Scientist: The starting design is a 94-residue minibinder: SEQEEDLSEIKDEIEEGLIPIFIRYRMKGEERRIRMELIAKGLSEEEIYNIFLQLVDSFEDDLIEILRISVYFIMDGRLYSFVRDKNGNIFIYQ

Its target is dynein light chain: MASPLGIPVIIGGYHASVTMSDRKAVIKNADMSEDMQQDAVDCATQAMEKYNIEKDIAAYIKKEFDKKYNPTWHCIVGRNFGSYVTHETKHFIYFYLGQVAILLFKSG

A model of the two together, with the target as the first chain:
């Protein structure tokens, strides 16, 4: 998973050396490079350290990805929406960070 | 003209526990469409509205002209949608 980025991953299964204060990242579906996937997780982590409201978290992630990977990105943050099927998008990731679900994708 | 909002398919998807979402927008002079389905695992109308508002906010971008964003749901057996139209109006459509 993200072992080159300092997050421990144990070979032979998903296991992270995380404390109760750390949020567990689970990538459910992705169509983007592994580096970009890790950036999404890191960016979401930063957003959740700054903001408590899902709308503000989503806006932060979108804006950071627009800066780094060019416009135009879109982000949805929620606690109770599950996996999804999407059509006609470019680059996407759907992941959990703790109990928070995050969908991030690029239009055109 | 090529609106892919087939109401029969939408109702079937919602009965299967999905939230059908349709987005029409223009970017760089080209009309584009996104169709997605999220899993609604017991989401309330307010939670669905929050998702709708996040989509609207996300598509409010200098590079994008929103033509229509629709998020469908069923309440009391009737099909509704939250809509943001091209003029910026937000309403519930049945």
């Amino acid at each position: 998973m993200a072992s080159p980025l300092g997050i421990p991953v144990i070979i032979g299964g998903y296991h992270a050396s995380v404390t109760m204060s750390d949020r567990k990242a689970v990538i459910k579906n992705a169509d983007m490079s592994e580096d970009m996937q890790q950036d999404a997780v890191d960016c979401a982590t930063q957003a959740m350290e700054k903001y408590n409201i899902e709308k503000d978290i989503a806006a932060y992630i979108k804006k950071e990805f627009d800066k780094k990977y060019n416009p135009t990105w879109h982000c949805i943050v929620g606690r109770n929406f599950g996996s999804y099927v999407t059509h006609e998008t470019k680059h996407f990731i759907y992941f959990y960070l703790g109990q928070v679900a995050i969908l991030l994708f690029k239009s055109g | 003209s090529e609106q892919e909002e087939d109401l029969s398919e939408i109702k079937d998807e919602i009965e299967e526990g999905l939230i059908p979402i349709f987005i029409r927008y223009r970017m760089k002079g080209e009309e584009r469409r996104i169709r997605m389905e999220l899993i609604a695992k017991g989401l309330s109308e307010e939670e669905i509205y929050n998702i709708f508002l996040q989509l609207v906010d996300s598509f409010e971008d200098d590079l994008i002209e929103i033509l229509r964003i629709s998020v469908y749901f069923i309440m009391d057996g009737r099909l509704y949608s939250f809509v943001r139209d091209k003029n910026g109006n937000i309403f519930i459509y049945q």

How does it sit?

Colleague: The binder's second strand pairs with the target strand at G82 to V85, while its second helix covers target H74, I76 and F105. All structures and outcomes here are computed predictions, not measurements. Edited residues are always the binder's, and the partners they touch are the target's.

Scientist: What about E47->W and D57->A in that helix? E47 hydrogen-bonds to N80, and D57 grazes K55.

Colleague: The variant ranks about level, so the start remains our reference, the best design so far. W47 rests on F81 and bonds to the R79 backbone. Binder R32 gains a bond to G108, but binder N50 loses its bond to E54, so the changes may cancel.

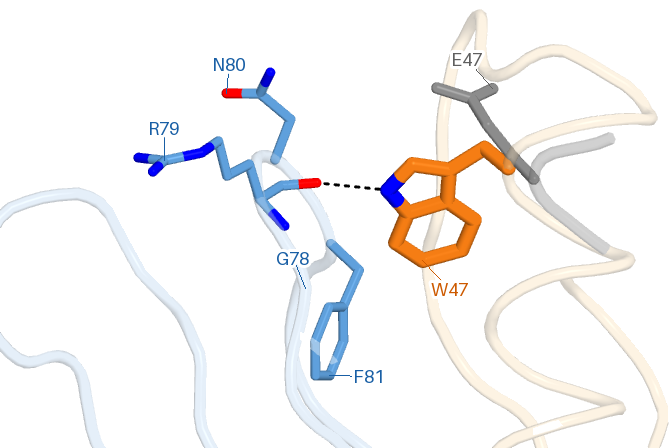
E47->W near target R79, N80 and F81, with the old side chain gray, the new orange and target residues blue. Throughout, dashed lines are the polar contacts of just the one model drawn; the discussion ignores those that don't recur across predictions.

Scientist: And Q54->M with S58->G? Q54 touches K55 and I76 and bonds to the V77 backbone; S58 bonds to H74.

Colleague: It ranks lower. M54 touches only I76, G58 keeps just a backbone bond to H74, and contacts with target N80 and E54 disappear. The two polar side chains probably help position the helix.

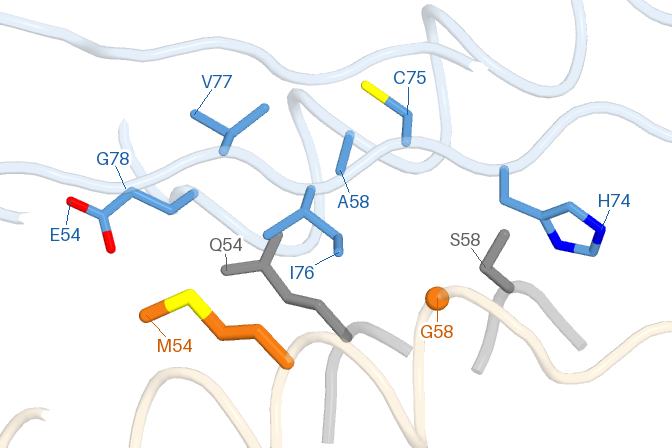
Q54->M and S58->G beside target H74, I76 and V77.

Scientist: Take E37->A, L38->I, I51->R and L55->V. On the strand, E37 pairs with V85 and L38 touches Y84; both helix residues touch I76.

Colleague: That ranks far lower, with no reliable placement. Arginine may bring charge into a nonpolar patch, though four edits share the result.

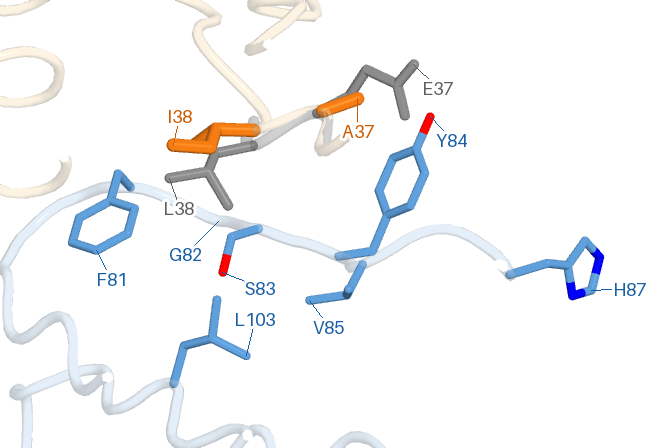
E37->A and L38->I near target Y84 and V85.

Scientist: What of M36->N, L43->H, S58->H and I64->N? The originals contact F105, N80, H74 and T72, respectively.

Colleague: Far lower, and its position is uncertain. Asparagines reduce the nonpolar surface, and histidine might crowd target H74.

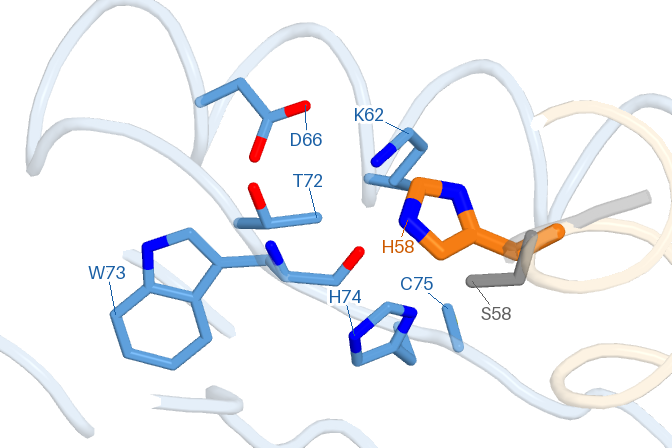
S58->H overlaid on the reference pose near target T72 and H74.

Scientist: Suppose the strand takes I34->N, E37->W and L38->Y. I34 brushes F105 and nearby residues; the others meet V85 and Y84.

Colleague: The ranking is much lower, without a dependable pose. Two adjacent aromatics may hinder strand pairing.

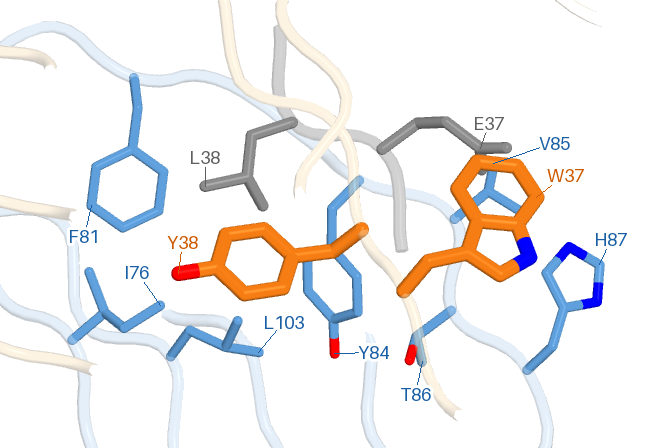
E37->W and L38->Y overlaid on the reference pose near target Y84 and V85.

Scientist: How about E37->V and Q54->W, where the old residues bond to V85 and V77?

Colleague: This pair ranks far lower, and its contacts are unresolved. Tryptophan may be too bulky to reproduce glutamine's bond, but neither edit is tested alone.

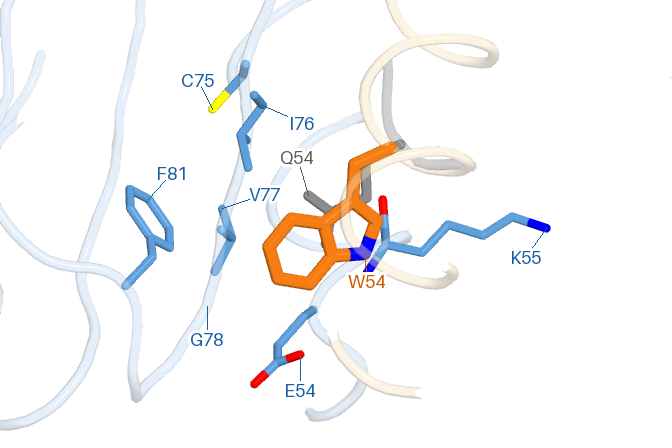
Q54->W overlaid on the reference pose near target K55, I76 and V77.

Scientist: Consider Y25->D, M36->Q, I39->S and F59->T. Y25, on the first strand, touches S107; I39 pairs with G82 and S83; M36 and F59 meet F105.

Colleague: It falls far lower, with no clear docking. Losing nonpolar cover around target F105 is a plausible cause.

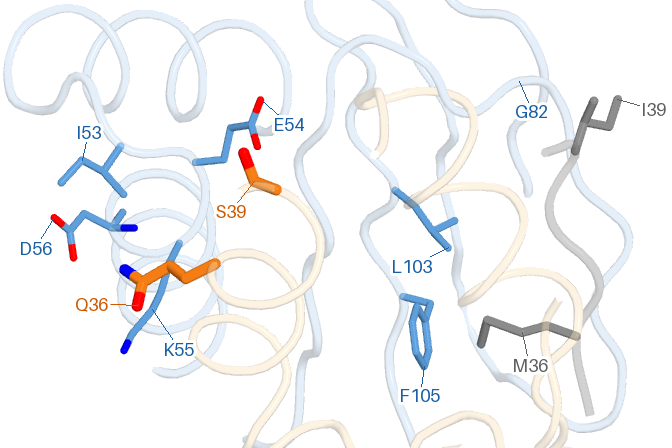
I39->S and M36->Q overlaid on the reference pose with target G82 and F105.

Scientist: And Y25->D, I39->N and S58->Y, at the contacts with S107, G82 and H74?

Colleague: Again far lower, with no trustworthy pose. Tyrosine may not fit where little serine meets target H74.

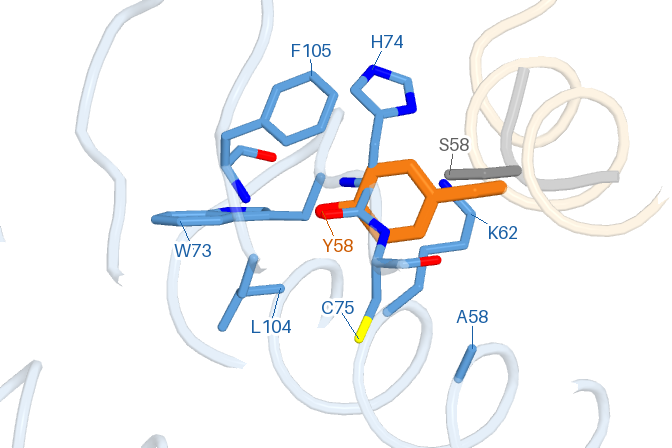
S58->Y overlaid on the reference pose near target W73 and H74.

Scientist: What do K41->E, L55->E and I64->L do? Loop residue K41 has no lasting partner, L55 touches I76, and I64 touches T72.

Colleague: They rank much lower, leaving the placement unsettled. I suspect L55->E, since burying a carboxylate against isoleucine is costly.

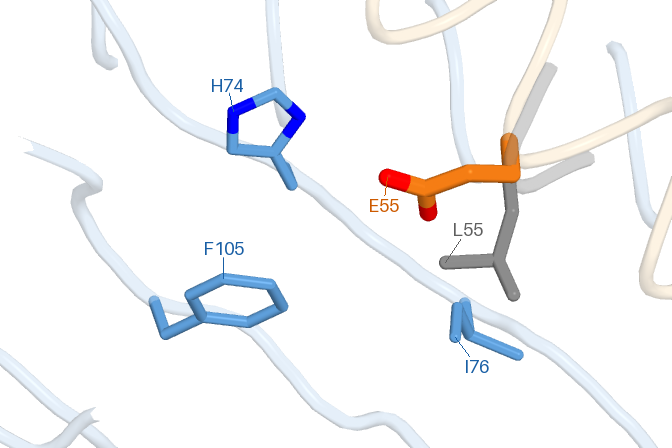
L55->E near target H74, I76 and F105.

Scientist: Take R35->T, I39->W, L55->I and F59->T. R35 skims T86 and H87, I39 pairs with G82 and S83, L55 meets I76, and F59 covers H74 and F105.

Colleague: The variant ranks far lower and has no convincing pose. Beta-branched residues at 55 and 59 could weaken both the helix and its packing.

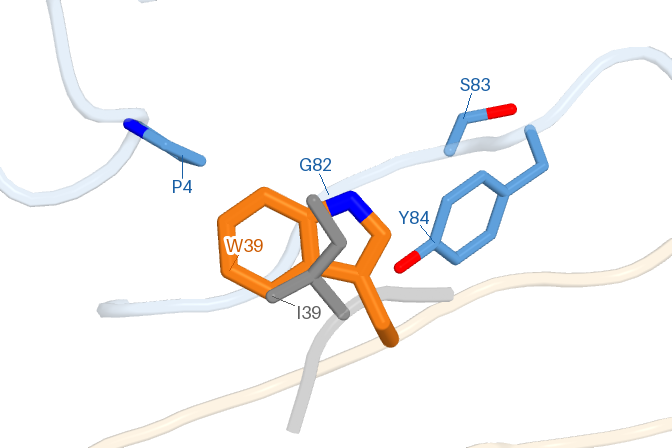
I39->W near target G82, S83 and Y84.

Scientist: How about L43->D, L55->P and D61->T? The leucines touch N80 and I76; D61 forms a salt bridge with K62.

Colleague: Far lower, with no contacts to trust. Proline likely disrupts the helix, although the other edits may contribute.

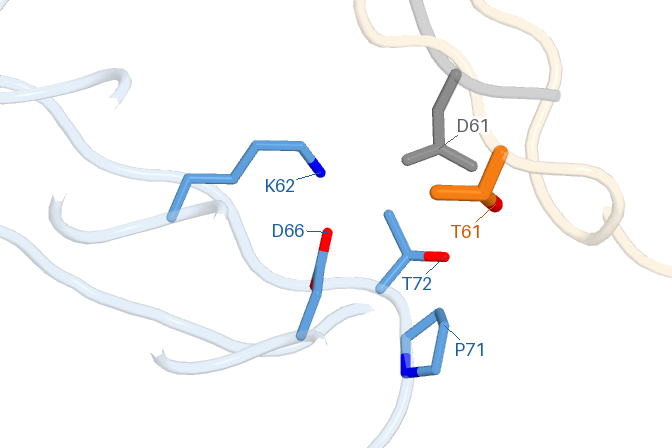
D61->T overlaid on the reference pose near target K62, D66 and T72.

Scientist: And N50->D with F59->M? N50 hydrogen-bonds to E54, while F59 lies against H74 and F105.

Colleague: That ranks lower. D50 sits near the like-charged target E54, and M59 keeps H74 but loses F105. Binder I51, Q54 and S58 each lose an interaction too, suggesting that repulsion and the missing ring loosen the helix's fit.

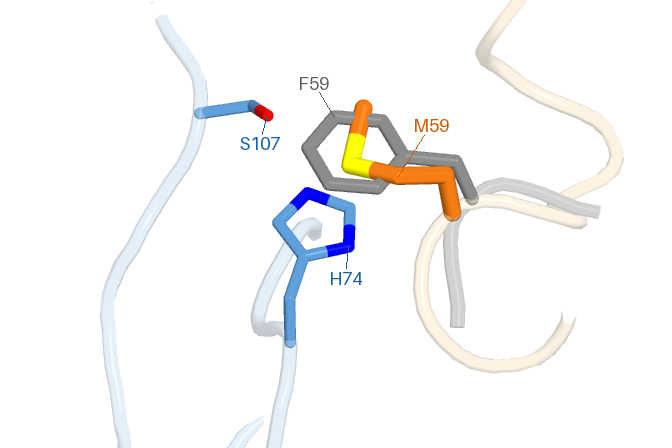
F59->M near target H74 and S107, with the old binder overlaid on the new pose.

Scientist: Consider M36->D, L38->E and I39->L, whose originals meet F105, Y84, and G82 with S83.

Colleague: It ranks much lower, with no settled arrangement. Two acids probably suit those aromatic neighbors poorly.

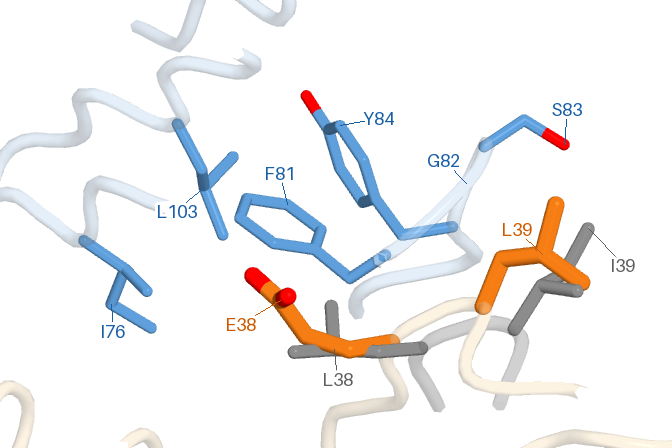
I39->L and L38->E overlaid on the reference pose near target F81 through Y84.

Scientist: What of L38->R, N50->S and D57->N? L38 touches Y84, N50 bonds to E54, and D57 grazes K55.

Colleague: The result is far lower, and the pose is doubtful. Position 38 may tolerate neither charge, though it never changes alone.

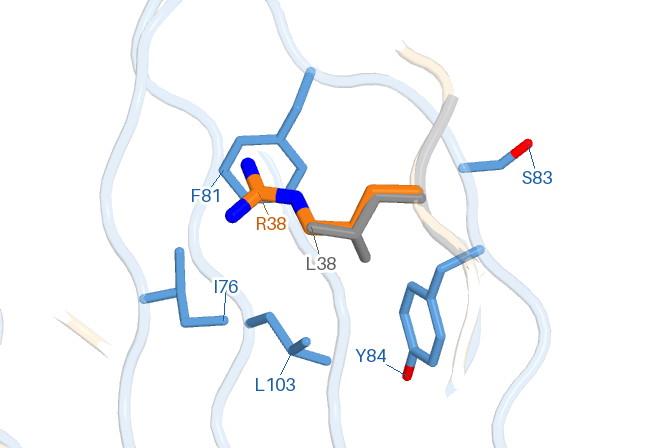
L38->R overlaid on the reference pose near target F81, Y84 and L103.

Scientist: Take E37->V, K41->E, L63->Y and I66->V. E37 pairs with V85 and loop residue L63 touches P71; K41 and third-strand I66 lack steady partners.

Colleague: This ranks higher and becomes the reference. V37's backbone pairs with Y84, while E41 brushes N80 and Y63 brushes T72. Binder I39 loses its bond to S83, and binder E47 its bond to N80. Valine favors strands and may suit the shifted pairing, but the contacts don't clearly explain the gain.

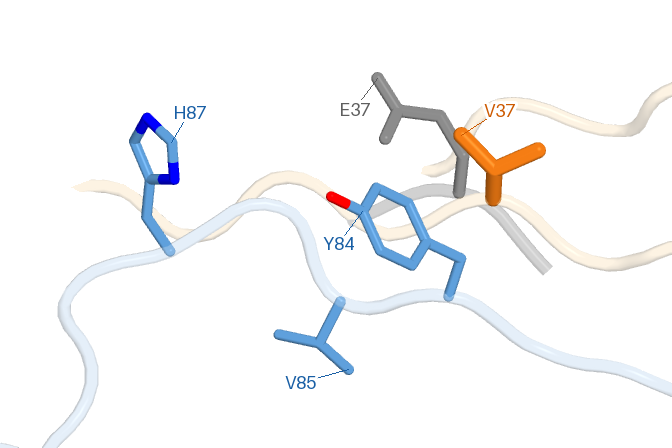
E37->V beside target Y84, V85 and H87.

Scientist: And I51->V, L55->D, S58->A and F59->V? Together the originals cover I76, F81, H74 and F105.

Colleague: Far lower than the new reference, with no reliable fit. Smaller side chains and an added charge probably spoil the helix's packing face.

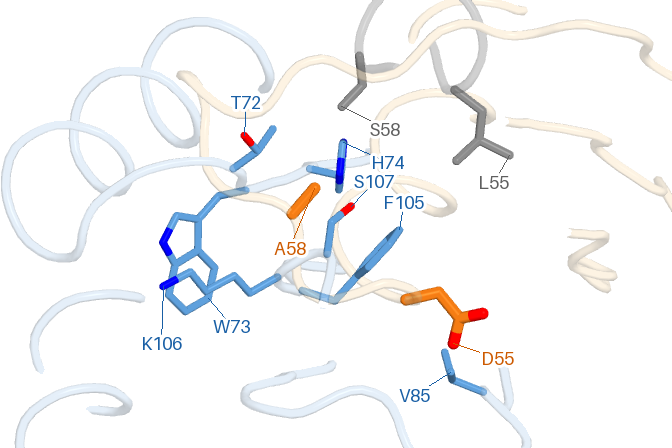
S58->A and L55->D overlaid on the reference pose near target H74 and F105.

Scientist: How about R32->K, I39->D and L43->N? In the reference, R32 touches G108, I39 pairs with G82, and L43 rests on F81.

Colleague: The variant ranks higher, and all three edits carry forward. K32 and D39 keep those contacts, while N43 lightly touches R79 and N80. Pairing at 39 uses the backbone, which may explain why aspartate is tolerated; the source of the gain is unclear.

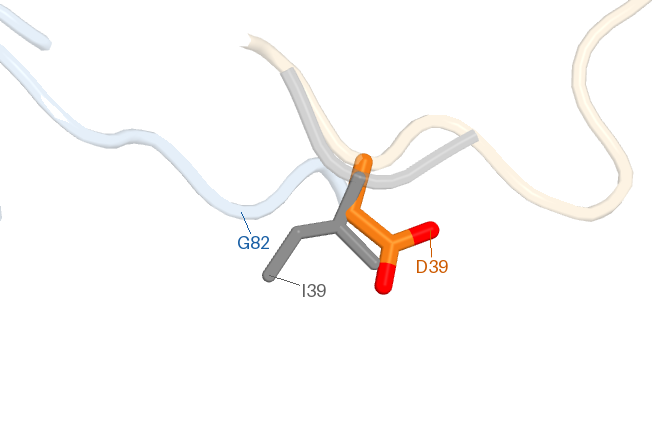
I39->D beside target G82.

Scientist: What about D61->E and D62->S at the helix's end? D61 touches T72 and sits near the acidic D66; D62 has no steady partner.

Colleague: They rank higher, making this the reference. E61 has no lasting contact, and S62 hydrogen-bonds to target K62. Binder Y25 gains a bond to G108 and binder L55 reaches F105, though S58 loses its backbone bond to H74. Reduced repulsion and the new contacts may both help.

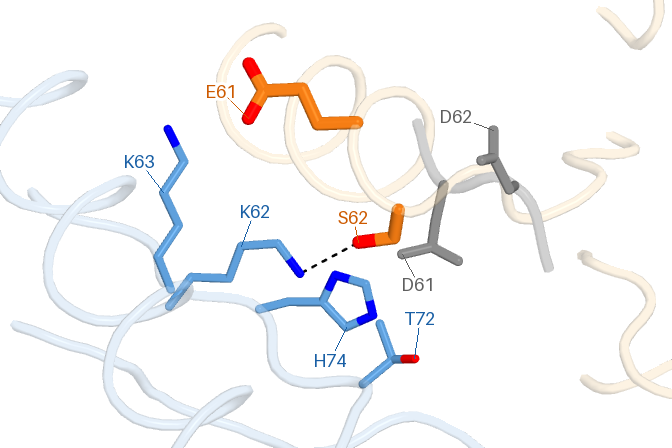
D61->E and D62->S near target K62 and T72, with the old binder overlaid on the new pose.

Scientist: Which design is best overall?

Colleague: That one, which ranks far higher than the start and has a confidently predicted interface: SEQEEDLSEIKDEIEEGLIPIFIRYRMKGEEKRIRMVLDAEGNSEEEIYNIFLQLVDSFEESYIEVLRISVYFIMDGRLYSFVRDKNGNIFIYQ

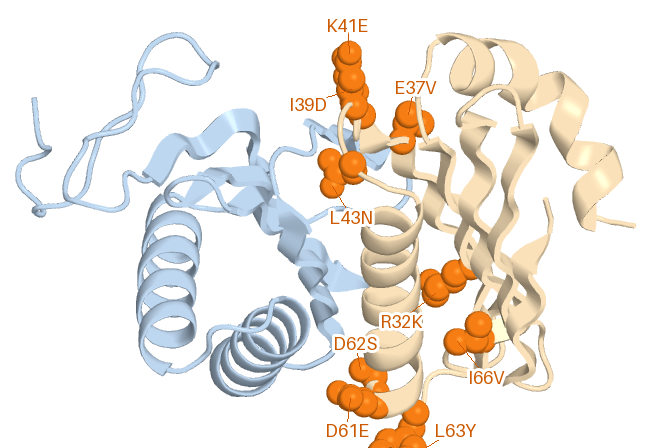
The final complex, with the target pale blue, the binder pale orange and side chains that differ from the start as orange spheres.

Scientist: So what does this target want?

Colleague: The predictions favor a binder strand whose backbone at 35, 37 and 39 pairs with target T86, Y84 and G82. They also favor nonpolar binder side chains: I34, M36 and L55 on F105, L38 on F81, I51 and L55 on I76, and an aromatic F59 on H74. Polar binder residues border that patch, with N50 bonding to E54, Q54 to the V77 backbone, a small S58 to H74 and S62 to K62, while E47 forms a salt bridge with R79.

Binder positions 39 and 43 can be polar. The predictions disfavor charge at 36, 38, 51 or 55, bulky rings at 54 or 58, proline in the helix, and an acid facing target E54. Because the edits come in groups, each of these preferences is an inference.